The target is RsbW, a serine/threonine-protein kinase from Nesterenkonia: MTADGGSRVTLTGAAELDFVDRVLAALDELFEAAGDLTEEDRTFFSLAVSEIITNIVTHSTCVGDAGVTVTADLTVDDGALSARFQDDAVPVTIDLRGAALPEELAESGRGLAIAKMALDQLSHEVNNGHIWTLVRRRR

The starting binder is a nanobody of 117 residues: QLQLVESGGGLVQAGGSMRLSCAASGFTENDPMGWHRQAPGKQRELVAKIFDEYIRYDDSVKGRFTISRDNTKNTVYLQMNSLKVEDTAVYYCAADLAEDADINQYWGQGTQVTVSS

Co-folded model of the target and the binder:
Amino acid sequence: MTADGGSRVTLTGAAELDFVDRVLAALDELFEAAGDLTEEDRTFFSLAVSEIITNIVTHSTCVGDAGVTVTADLTVDDGALSARFQDDAVPVTIDLRGAALPEELAESGRGLAIAKMALDQLSHEVNNGHIWTLVRRRR
Amino acid sequence: QLQLVESGGGLVQAGGSMRLSCAASGFTENDPMGWHRQAPGKQRELVAKIFDEYIRYDDSVKGRFTISRDNTKNTVYLQMNSLKVEDTAVYYCAADLAEDADINQYWGQGTQVTVSS
């Protein structure tokens, strides 16, 4: 954890379920340091982060790539809550419609919908891995 | 083919009510949907979103506007009560495909709502 002053933290780890817990714990610490977030913003942003980082970890596990590393950048400022997740997985197009996917990926489709409800911006791009950008405007 | 078609806009006096409808061809109940609006000279802003049991409203419309969805008609509604002149805008239906990672991907053509004093 590289938090300094409570406005930003960066984490790097293997794409595993315990990394999800580490990200959420770091986010809670960032929320506490900011001190003035509404309960709604904390809850919905945490939910979105949870859904997206779990999706990243689940996808990596499903394709059997145990060497995937994820970097999570979490930011709180006066206007927005932001997260950026970057991994080094083999680039793939996310297609939840036609793949014969495990049940966990089918639930990831619902997770993406929930994240979209919570966020003002959600984007994904492929650049030597995957980059996810999440933004929620503060009330 | 994916299509969003708004209806129900028009002229209404302040304090009045109006209901907007959005026919959502090709979208399913798994696709988040909502309403945005754009007043002259302003950026497009969220009004309301709905997915399953989750509903989100902009603070400026809470208590006055109600979003609802009829999955059997594949239609999303916006009931607007206690309308104010500042609600004057073009209202856009919006939808996001559940399988795509990005949001704010699909838009209707918009319907004008004008609130007169």
């Amino acid at each position: 954890m590289t938090a300094d002053g409570g406005s930003r933290v960066t984490l790097t780890g293997a794409a595993e379920l315990d990394f999800v817990d580490r990200v959420l714990a770091a986010l809670d610490e960032l929320f506490e340091a900011a001190g003035d977030l509404t309960e709604e913003d904390r809850t919905f942003f945490s939910l979105a982060v949870s859904e997206i980082i779990t999706n990243i970890v689940t996808h990596s596990t499903c394709v059997g790539d145990a060497g995937v590393t994820v970097t999570a950048d979490l930011t709180v400022d006066d206007g927005a809550l932001s997260a950026r997740f970057q991994d080094d997985a083999v680039p793939v197009t996310i297609d939840l419609r036609g793949a014969a996917l495990p049940e966990e990926l089918a639930e990831s489709g619902r997770g993406l919908a929930i994240a979209k409800m919570a966020l003002d911006q959600l984007s994904h791009e492929v650049n030597n891995g995957h980059i996810w950008t999440l933004v929620r405007r503060r009330r | 083919q994916l299509q969003l078609v708004e209806s129900g806009g028009g002229l209404v006096q302040a304090g009045g009510s109006m209901r907007l409808s959005c026919a959502a061809s090709g979208f399913t109940e798994n696709d988040p949907m909502g309403w945005h609006r754009q007043a002259p000279g302003k950026q497009r802003e969220l009004v309301a979103k709905i997915f399953d049991e989750y509903i989100r409203y902009d603070d400026s419309v809470k208590g006055r506007f109600t979003i609802s969805r009829d999955n059997t008609k594949n239609t999303v509604y916006l009931q607007m009560n206690s309308l104010k002149v500042e609600d004057t805008a073009v209202y856009y239906c919006a939808a996001d495909l559940a399988e795509d990672a990005d949001i704010n991907q699909y838009w209707g053509q918009g319907t004008q709502v004008t609130v007169s004093s």

The site centres on a helical stretch of the target from Arg110 to Met117. The binder's CDR2 loop lays Phe51 and Tyr54 against it and pairs Asp52 and Glu53 with target Arg110, while CDR3 surrounds target Lys116 and reaches the strand at Leu122. Numbering runs sequentially along each chain and follows no antibody scheme.

Every structure and outcome here is a computed prediction, not a laboratory measurement. Each trial makes one swap in the parent, meaning the best binder so far.

## Trial 1: Asp58

Does swapping aspartate 58 to serine leave the target bound more firmly? No, the predicted hold is just as firm. Neither residue keeps a steady contact with the target from this CDR2 position, so the lost charge seems to matter little. The starting design remains the parent.

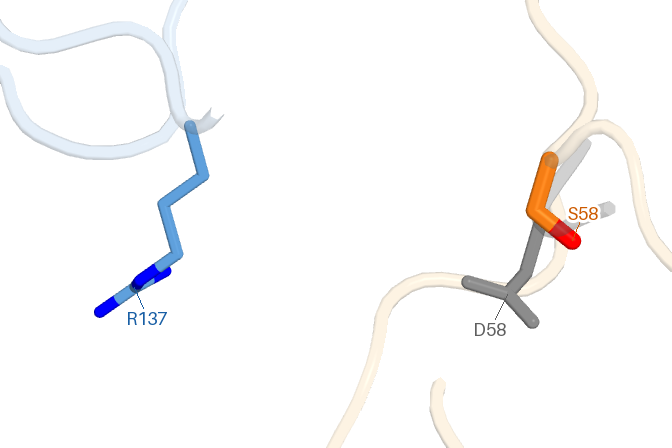
Aspartate 58 to serine, with the old side chain in gray, the new one in orange and target Arg137 in blue. Throughout, dashed lines are the polar contacts of just the one model drawn; only those that persist from model to model count as bonds in the text.

## Trial 2: Glu99

Is glutamate 99 to serine deleterious to binding? No, it is predicted to be advantageous. In CDR3, Glu99 rests against target Arg97, whereas the smaller serine has no lasting partner. Elsewhere, binder Pro32 picks up a contact with target Met117. These changes do not clearly explain the gain, but Ser99 is carried forward.

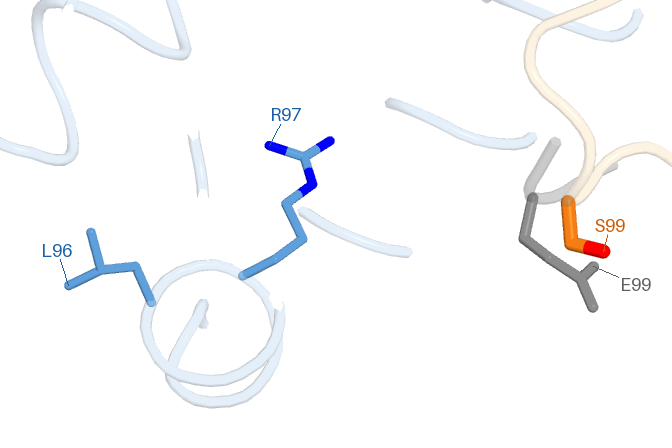
Glutamate 99 to serine, beside target Leu96 and Arg97.

## Trial 3: Glu53

Is binding lost with glutamate 53 to aspartate? No, in the prediction it is preserved. Glu53 forms a salt bridge with target Arg110, and aspartate, one carbon shorter, makes no regular contact. The bridge appears dispensable, perhaps because binder Asp52 pairs with the same arginine. The parent keeps Glu53.

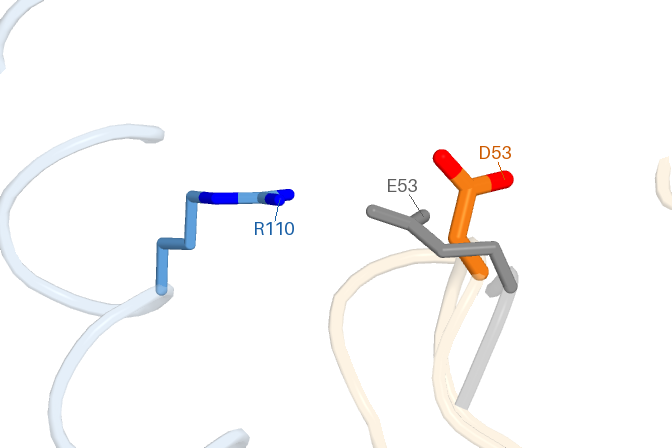
Glutamate 53 to aspartate, with target Arg110.

## Trial 4: Arg56

Does arginine 56 to histidine help, hurt or make no difference? It hurts predicted binding. From CDR2, Arg56 hydrogen-bonds to the target backbone at Met117 and Ala118, lies against Met117 and forms a salt bridge with Asp120, though it also sits near the target's positive Arg136 and Arg139.

Histidine trades all this for a hydrogen bond to target Glu40. Like charges are relieved, including binder Asp59 near Glu40, but apparently not enough to cover the loss. Arg56 stays.

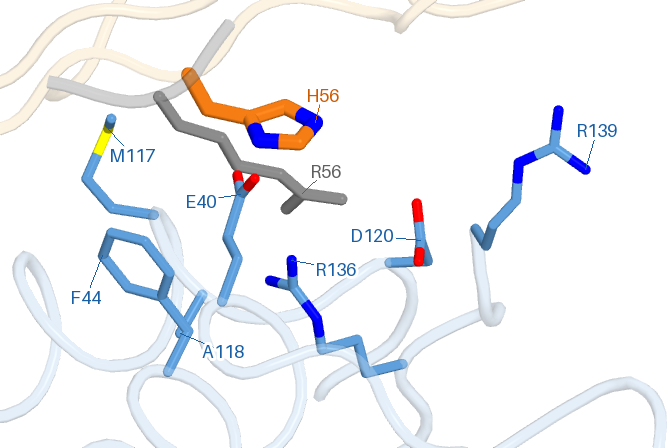
Arginine 56 to histidine, among target Glu40, Met117, Ala118, Asp120, Arg136 and Arg139.

## Trial 5: Ile103

Does isoleucine 103 to leucine make a stronger binder than the parent? No, the two are computed to be equivalent. Both side chains nestle against target Lys116, Gln121 and Leu122, although leucine gives up a contact with Leu119. The backbone hydrogen bond from this CDR3 position to target Leu122 survives, which may be why a similar hydrophobic shape serves equally well. The parent is unchanged.

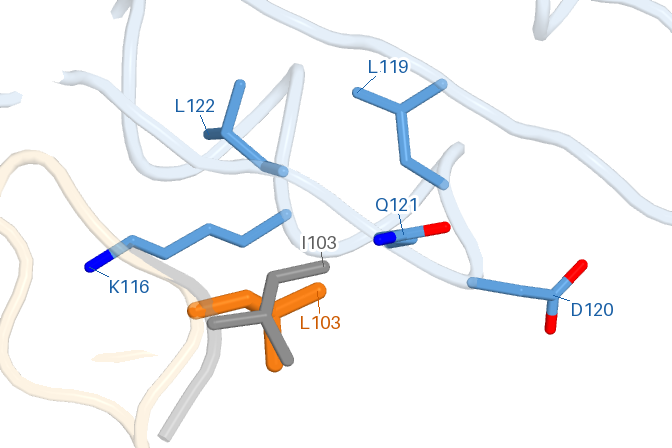
Isoleucine 103 to leucine, with target Lys116, Leu119, Gln121 and Leu122.

## Trial 6: Arg56

Is arginine 56 to tryptophan a gain or a loss for binding? Seemingly a loss, as modelled. The large ring lies against target Glu40, Phe44 and Arg139 and hydrogen-bonds to Glu40. Gone are arginine's bonds to the target backbone and its salt bridge with Asp120, and the new packing appears to be a poor substitute. The swap is dropped.

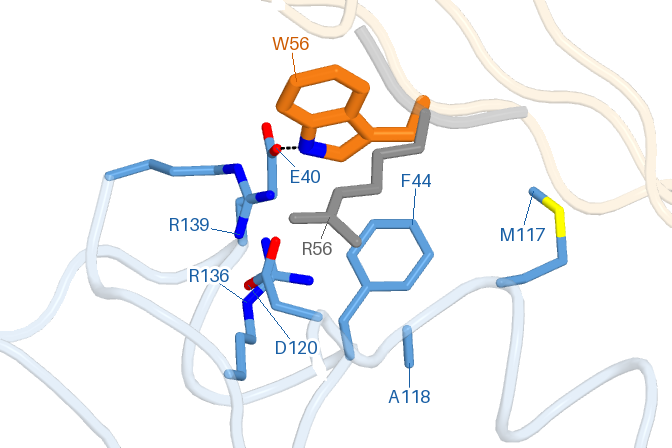
Arginine 56 to tryptophan, among target Glu40, Phe44, Met117, Asp120 and Arg139.

## Trial 7: Arg56

Is the target held more firmly after swapping arginine 56 to proline? No, less firmly, according to the prediction. Proline still touches target Met117, but its side chain offers neither hydrogen bonds nor charge, and its ring may also constrain the binder's backbone. Like histidine and tryptophan, it gives up a salt bridge without forming another. The parent keeps Arg56.

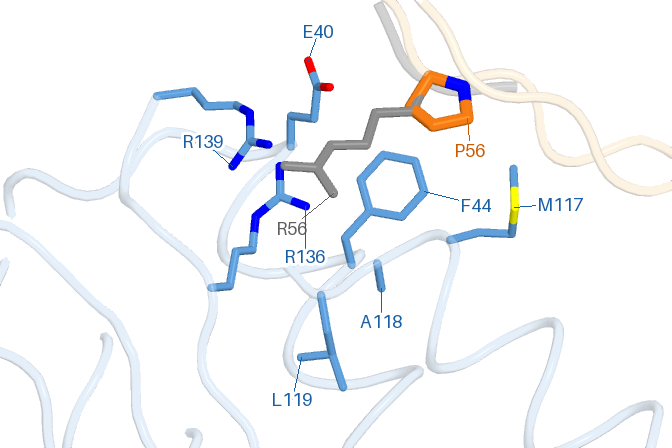
Arginine 56 to proline, with target Met117, Ala118, Leu119, Arg136 and Arg139.

## Trial 8: Asp52

Does aspartate 52 to glutamine harm binding? No, its computed effect is neutral. The salt bridge with target Arg110 becomes a hydrogen bond, while binder Pro32 loses touch with target Met117 and binder Tyr54 with target Leu47. A neutral polar partner seems sufficient, possibly because binder Glu53 still supplies a negative charge. Asp52 is retained.

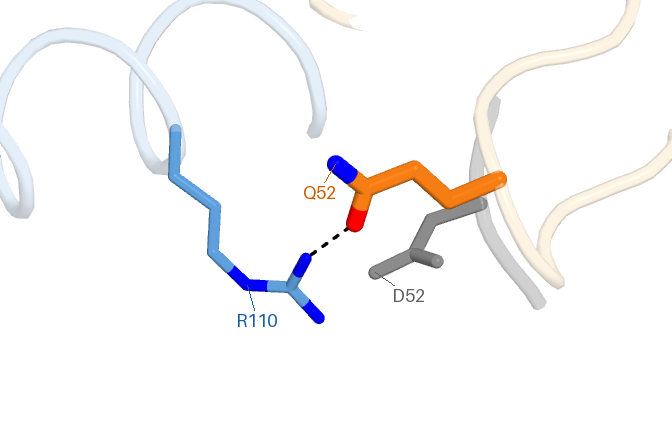
Aspartate 52 to glutamine, with target Arg110.

## Trial 9: Pro32

Does binding decline with proline 32 to valine? No, it is predicted to improve. Both residues sit against target Ala113 and Met117 from CDR1, and elsewhere binder Tyr54 loses its contact with target Leu47, so the contacts alone do not explain the result. Branched valine may fit this nonpolar patch better, or let the loop settle more comfortably. Val32 joins Ser99 in the new parent.

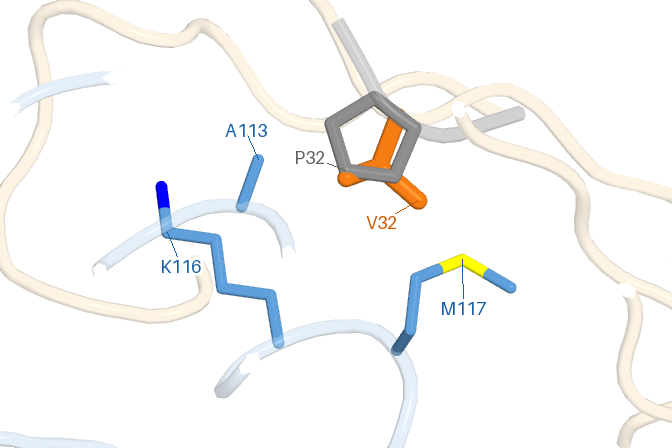
Proline 32 to valine, beside target Ala113, Lys116 and Met117.

## Trial 10: Ser99

How does serine 99 to glutamate rate: helpful, harmful or neutral? Neutral, in the prediction. Ser99 only grazes target Arg97, and the restored glutamate finds no stable contact. This reverses trial 2 without reversing its gain, so serine's advantage may depend on the rest of the binder, which now carries Val32. Ser99 stays.

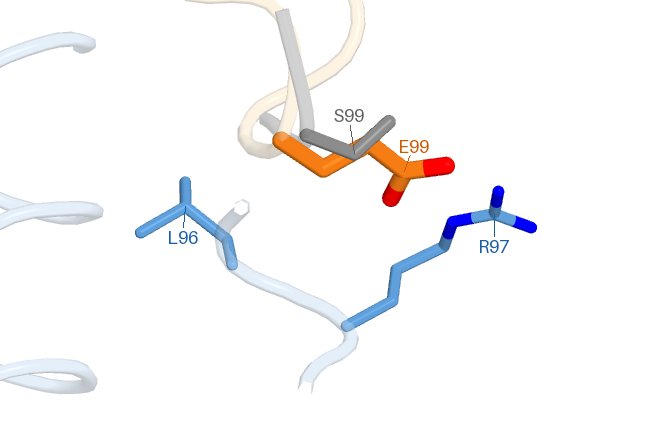
Serine 99 to glutamate, beside target Leu96 and Arg97.

## Trial 11: Arg56

Is the variant with arginine 56 to aspartate a stronger binder than the parent? Yes, it is predicted to be stronger. In this parent, arginine bonds to the target backbone at Met117 and Leu119 and pairs with Asp120, but lies near the like charge of Arg136. Aspartate gives up those contacts, forms salt bridges with target Arg136 and Arg139, and rests against Phe44. Binder Ala101 also shifts from target His124 to Ile94.

The likely reason is that reversing the charge turns repulsion into attraction, whereas histidine, tryptophan and proline form no replacement salt bridge. Asp56 is carried forward.

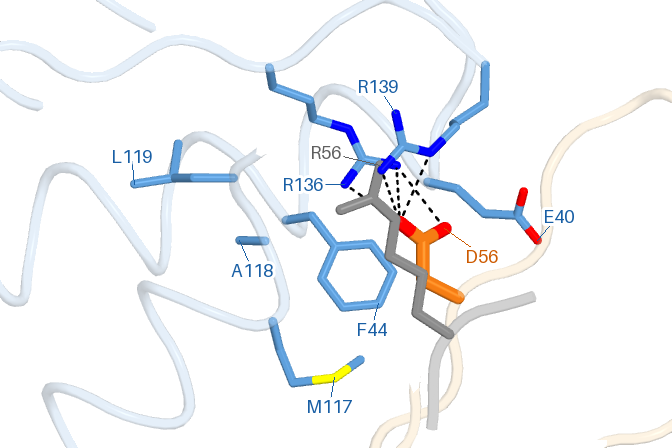
Arginine 56 to aspartate, among target Phe44, Met117, Leu119, Arg136 and Arg139.

## Trial 12: Asp56

Would you call aspartate 56 to alanine a gain or a loss? It looks like a loss of predicted binding. Alanine merely brushes target Met117, leaving behind Phe44 and the salt bridges with Arg136 and Arg139.

Other contacts shift too. Among them, binder Lys49 gains a bond to the backbone of target Met117, binder Asp59 approaches the like charge of target Glu40, and binder Asp102 loses a hydrogen bond to target His124. The result suggests that small size alone does not account for aspartate's advantage. The parent keeps Asp56.

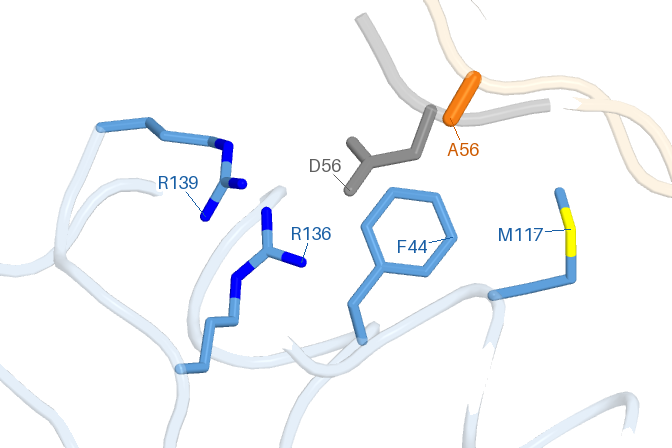
Aspartate 56 to alanine, with target Phe44, Met117, Arg136 and Arg139.

## Trial 13: Asp52

With Val32 and Asp56 in place, does aspartate 52 to glutamine tighten the hold on the target? No, the modelled hold is about the same. As in trial 8, a hydrogen bond replaces the salt bridge with target Arg110, and this time binder Asp59 also comes to touch target Arg139. The charge at position 52 again seems optional, and the parent stands.

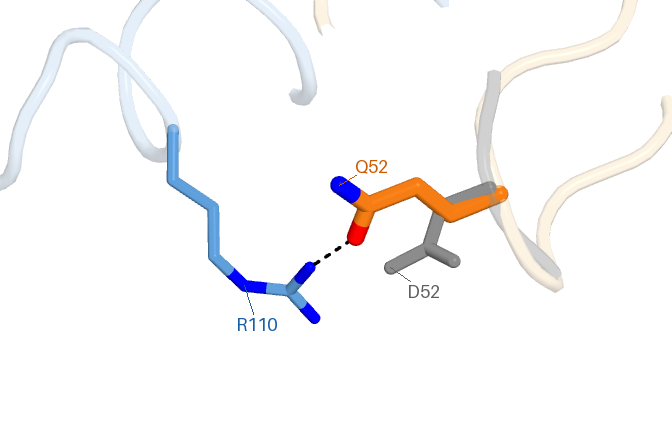
Aspartate 52 to glutamine, beside target Arg110.

## Trial 14: Asp52

Is aspartate 52 to glutamate detrimental? No, it is neutral for predicted binding. The longer acid keeps the salt bridge with target Arg110, whose flexible side chain can presumably accommodate either length. Binder Ala101 loses its contact with target Ile94 at no evident cost. Asp52 remains.

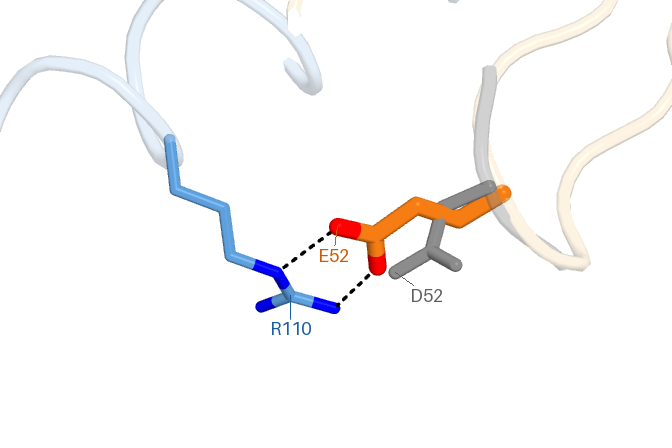
Aspartate 52 to glutamate, with target Arg110.

## Trial 15: Ile55

Is any binding lost with isoleucine 55 to leucine? No, it is expected to be preserved. Either side chain only skims target Phe44 and Met117, so moving its branch point probably changes little. Binder Asp96 gains a salt bridge with target Lys116 and binder Ala101 parts from target Ile94, with no clear net effect. The swap is not kept.

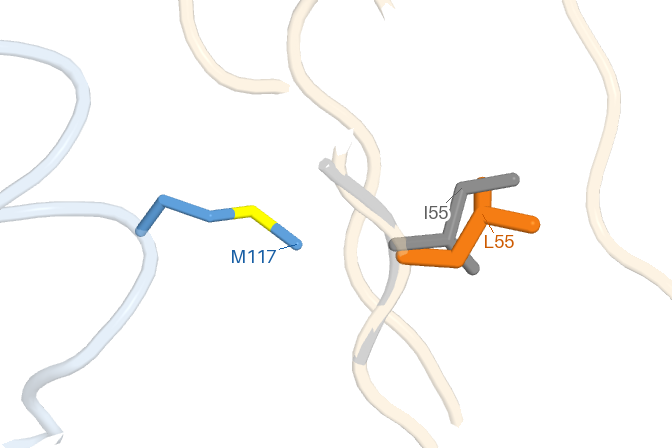
Isoleucine 55 to leucine, beside target Met117.

## The resulting design

The best design of the series is the variant from trial 11: QLQLVESGGGLVQAGGSMRLSCAASGFTENDVMGWHRQAPGKQRELVAKIFDEYIDYDDSVKGRFTISRDNTKNTVYLQMNSLKVEDTAVYYCAADLASDADINQYWGQGTQVTVSS

It combines proline 32 to valine, arginine 56 to aspartate and glutamate 99 to serine. Its predicted binding is far better than that of the starting design, and its interface is modelled with confidence.

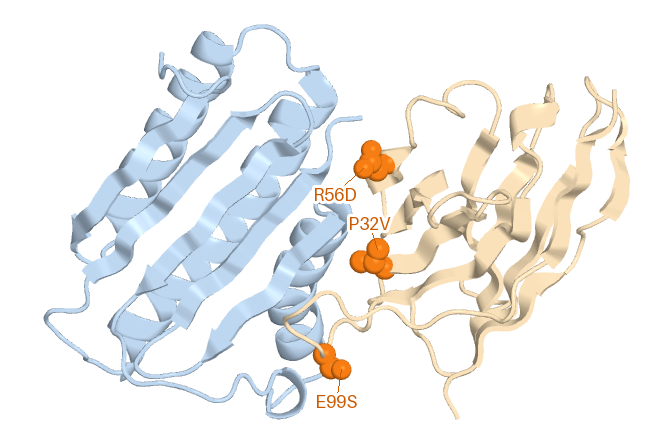
The whole final complex, with the target in pale blue, the binder in pale orange and the side chains that differ from the start as orange spheres.

## What this target wants

The predictions favor a nonpolar surface over target Ala113, Ile114 and Met117, supplied by binder Val32, Phe51 and Tyr54, with valine preferred to proline at 32. In CDR3, the backbones of Leu97, Asp100 and Asp102 hydrogen-bond to target Lys116, and Ile103 pairs backbone to backbone with target Leu122. Binder Lys49 bonds to the target backbone, and binder Lys62 pairs with target Glu40. Of these binder positions only 32 and 103 are varied, so the importance of the others is inferred from the structures.

Several binder positions look tolerant. Facing target Arg110, position 52 accepts either acid or glutamine, and 53 accepts either acid, at least when changed one at a time. Leucine can replace isoleucine at 55 or 103, serine can replace aspartate at 58, and serine at 99 matches or beats glutamate depending on the parent.

The clearest predicted preference is at binder position 56, where a short acidic side chain pairs with target Arg136 and Arg139. Arginine and alanine both rank below aspartate there, and histidine, tryptophan and proline rank below arginine. The predictions therefore favor keeping aspartate at 56 and avoiding side chains that leave it without a salt bridge.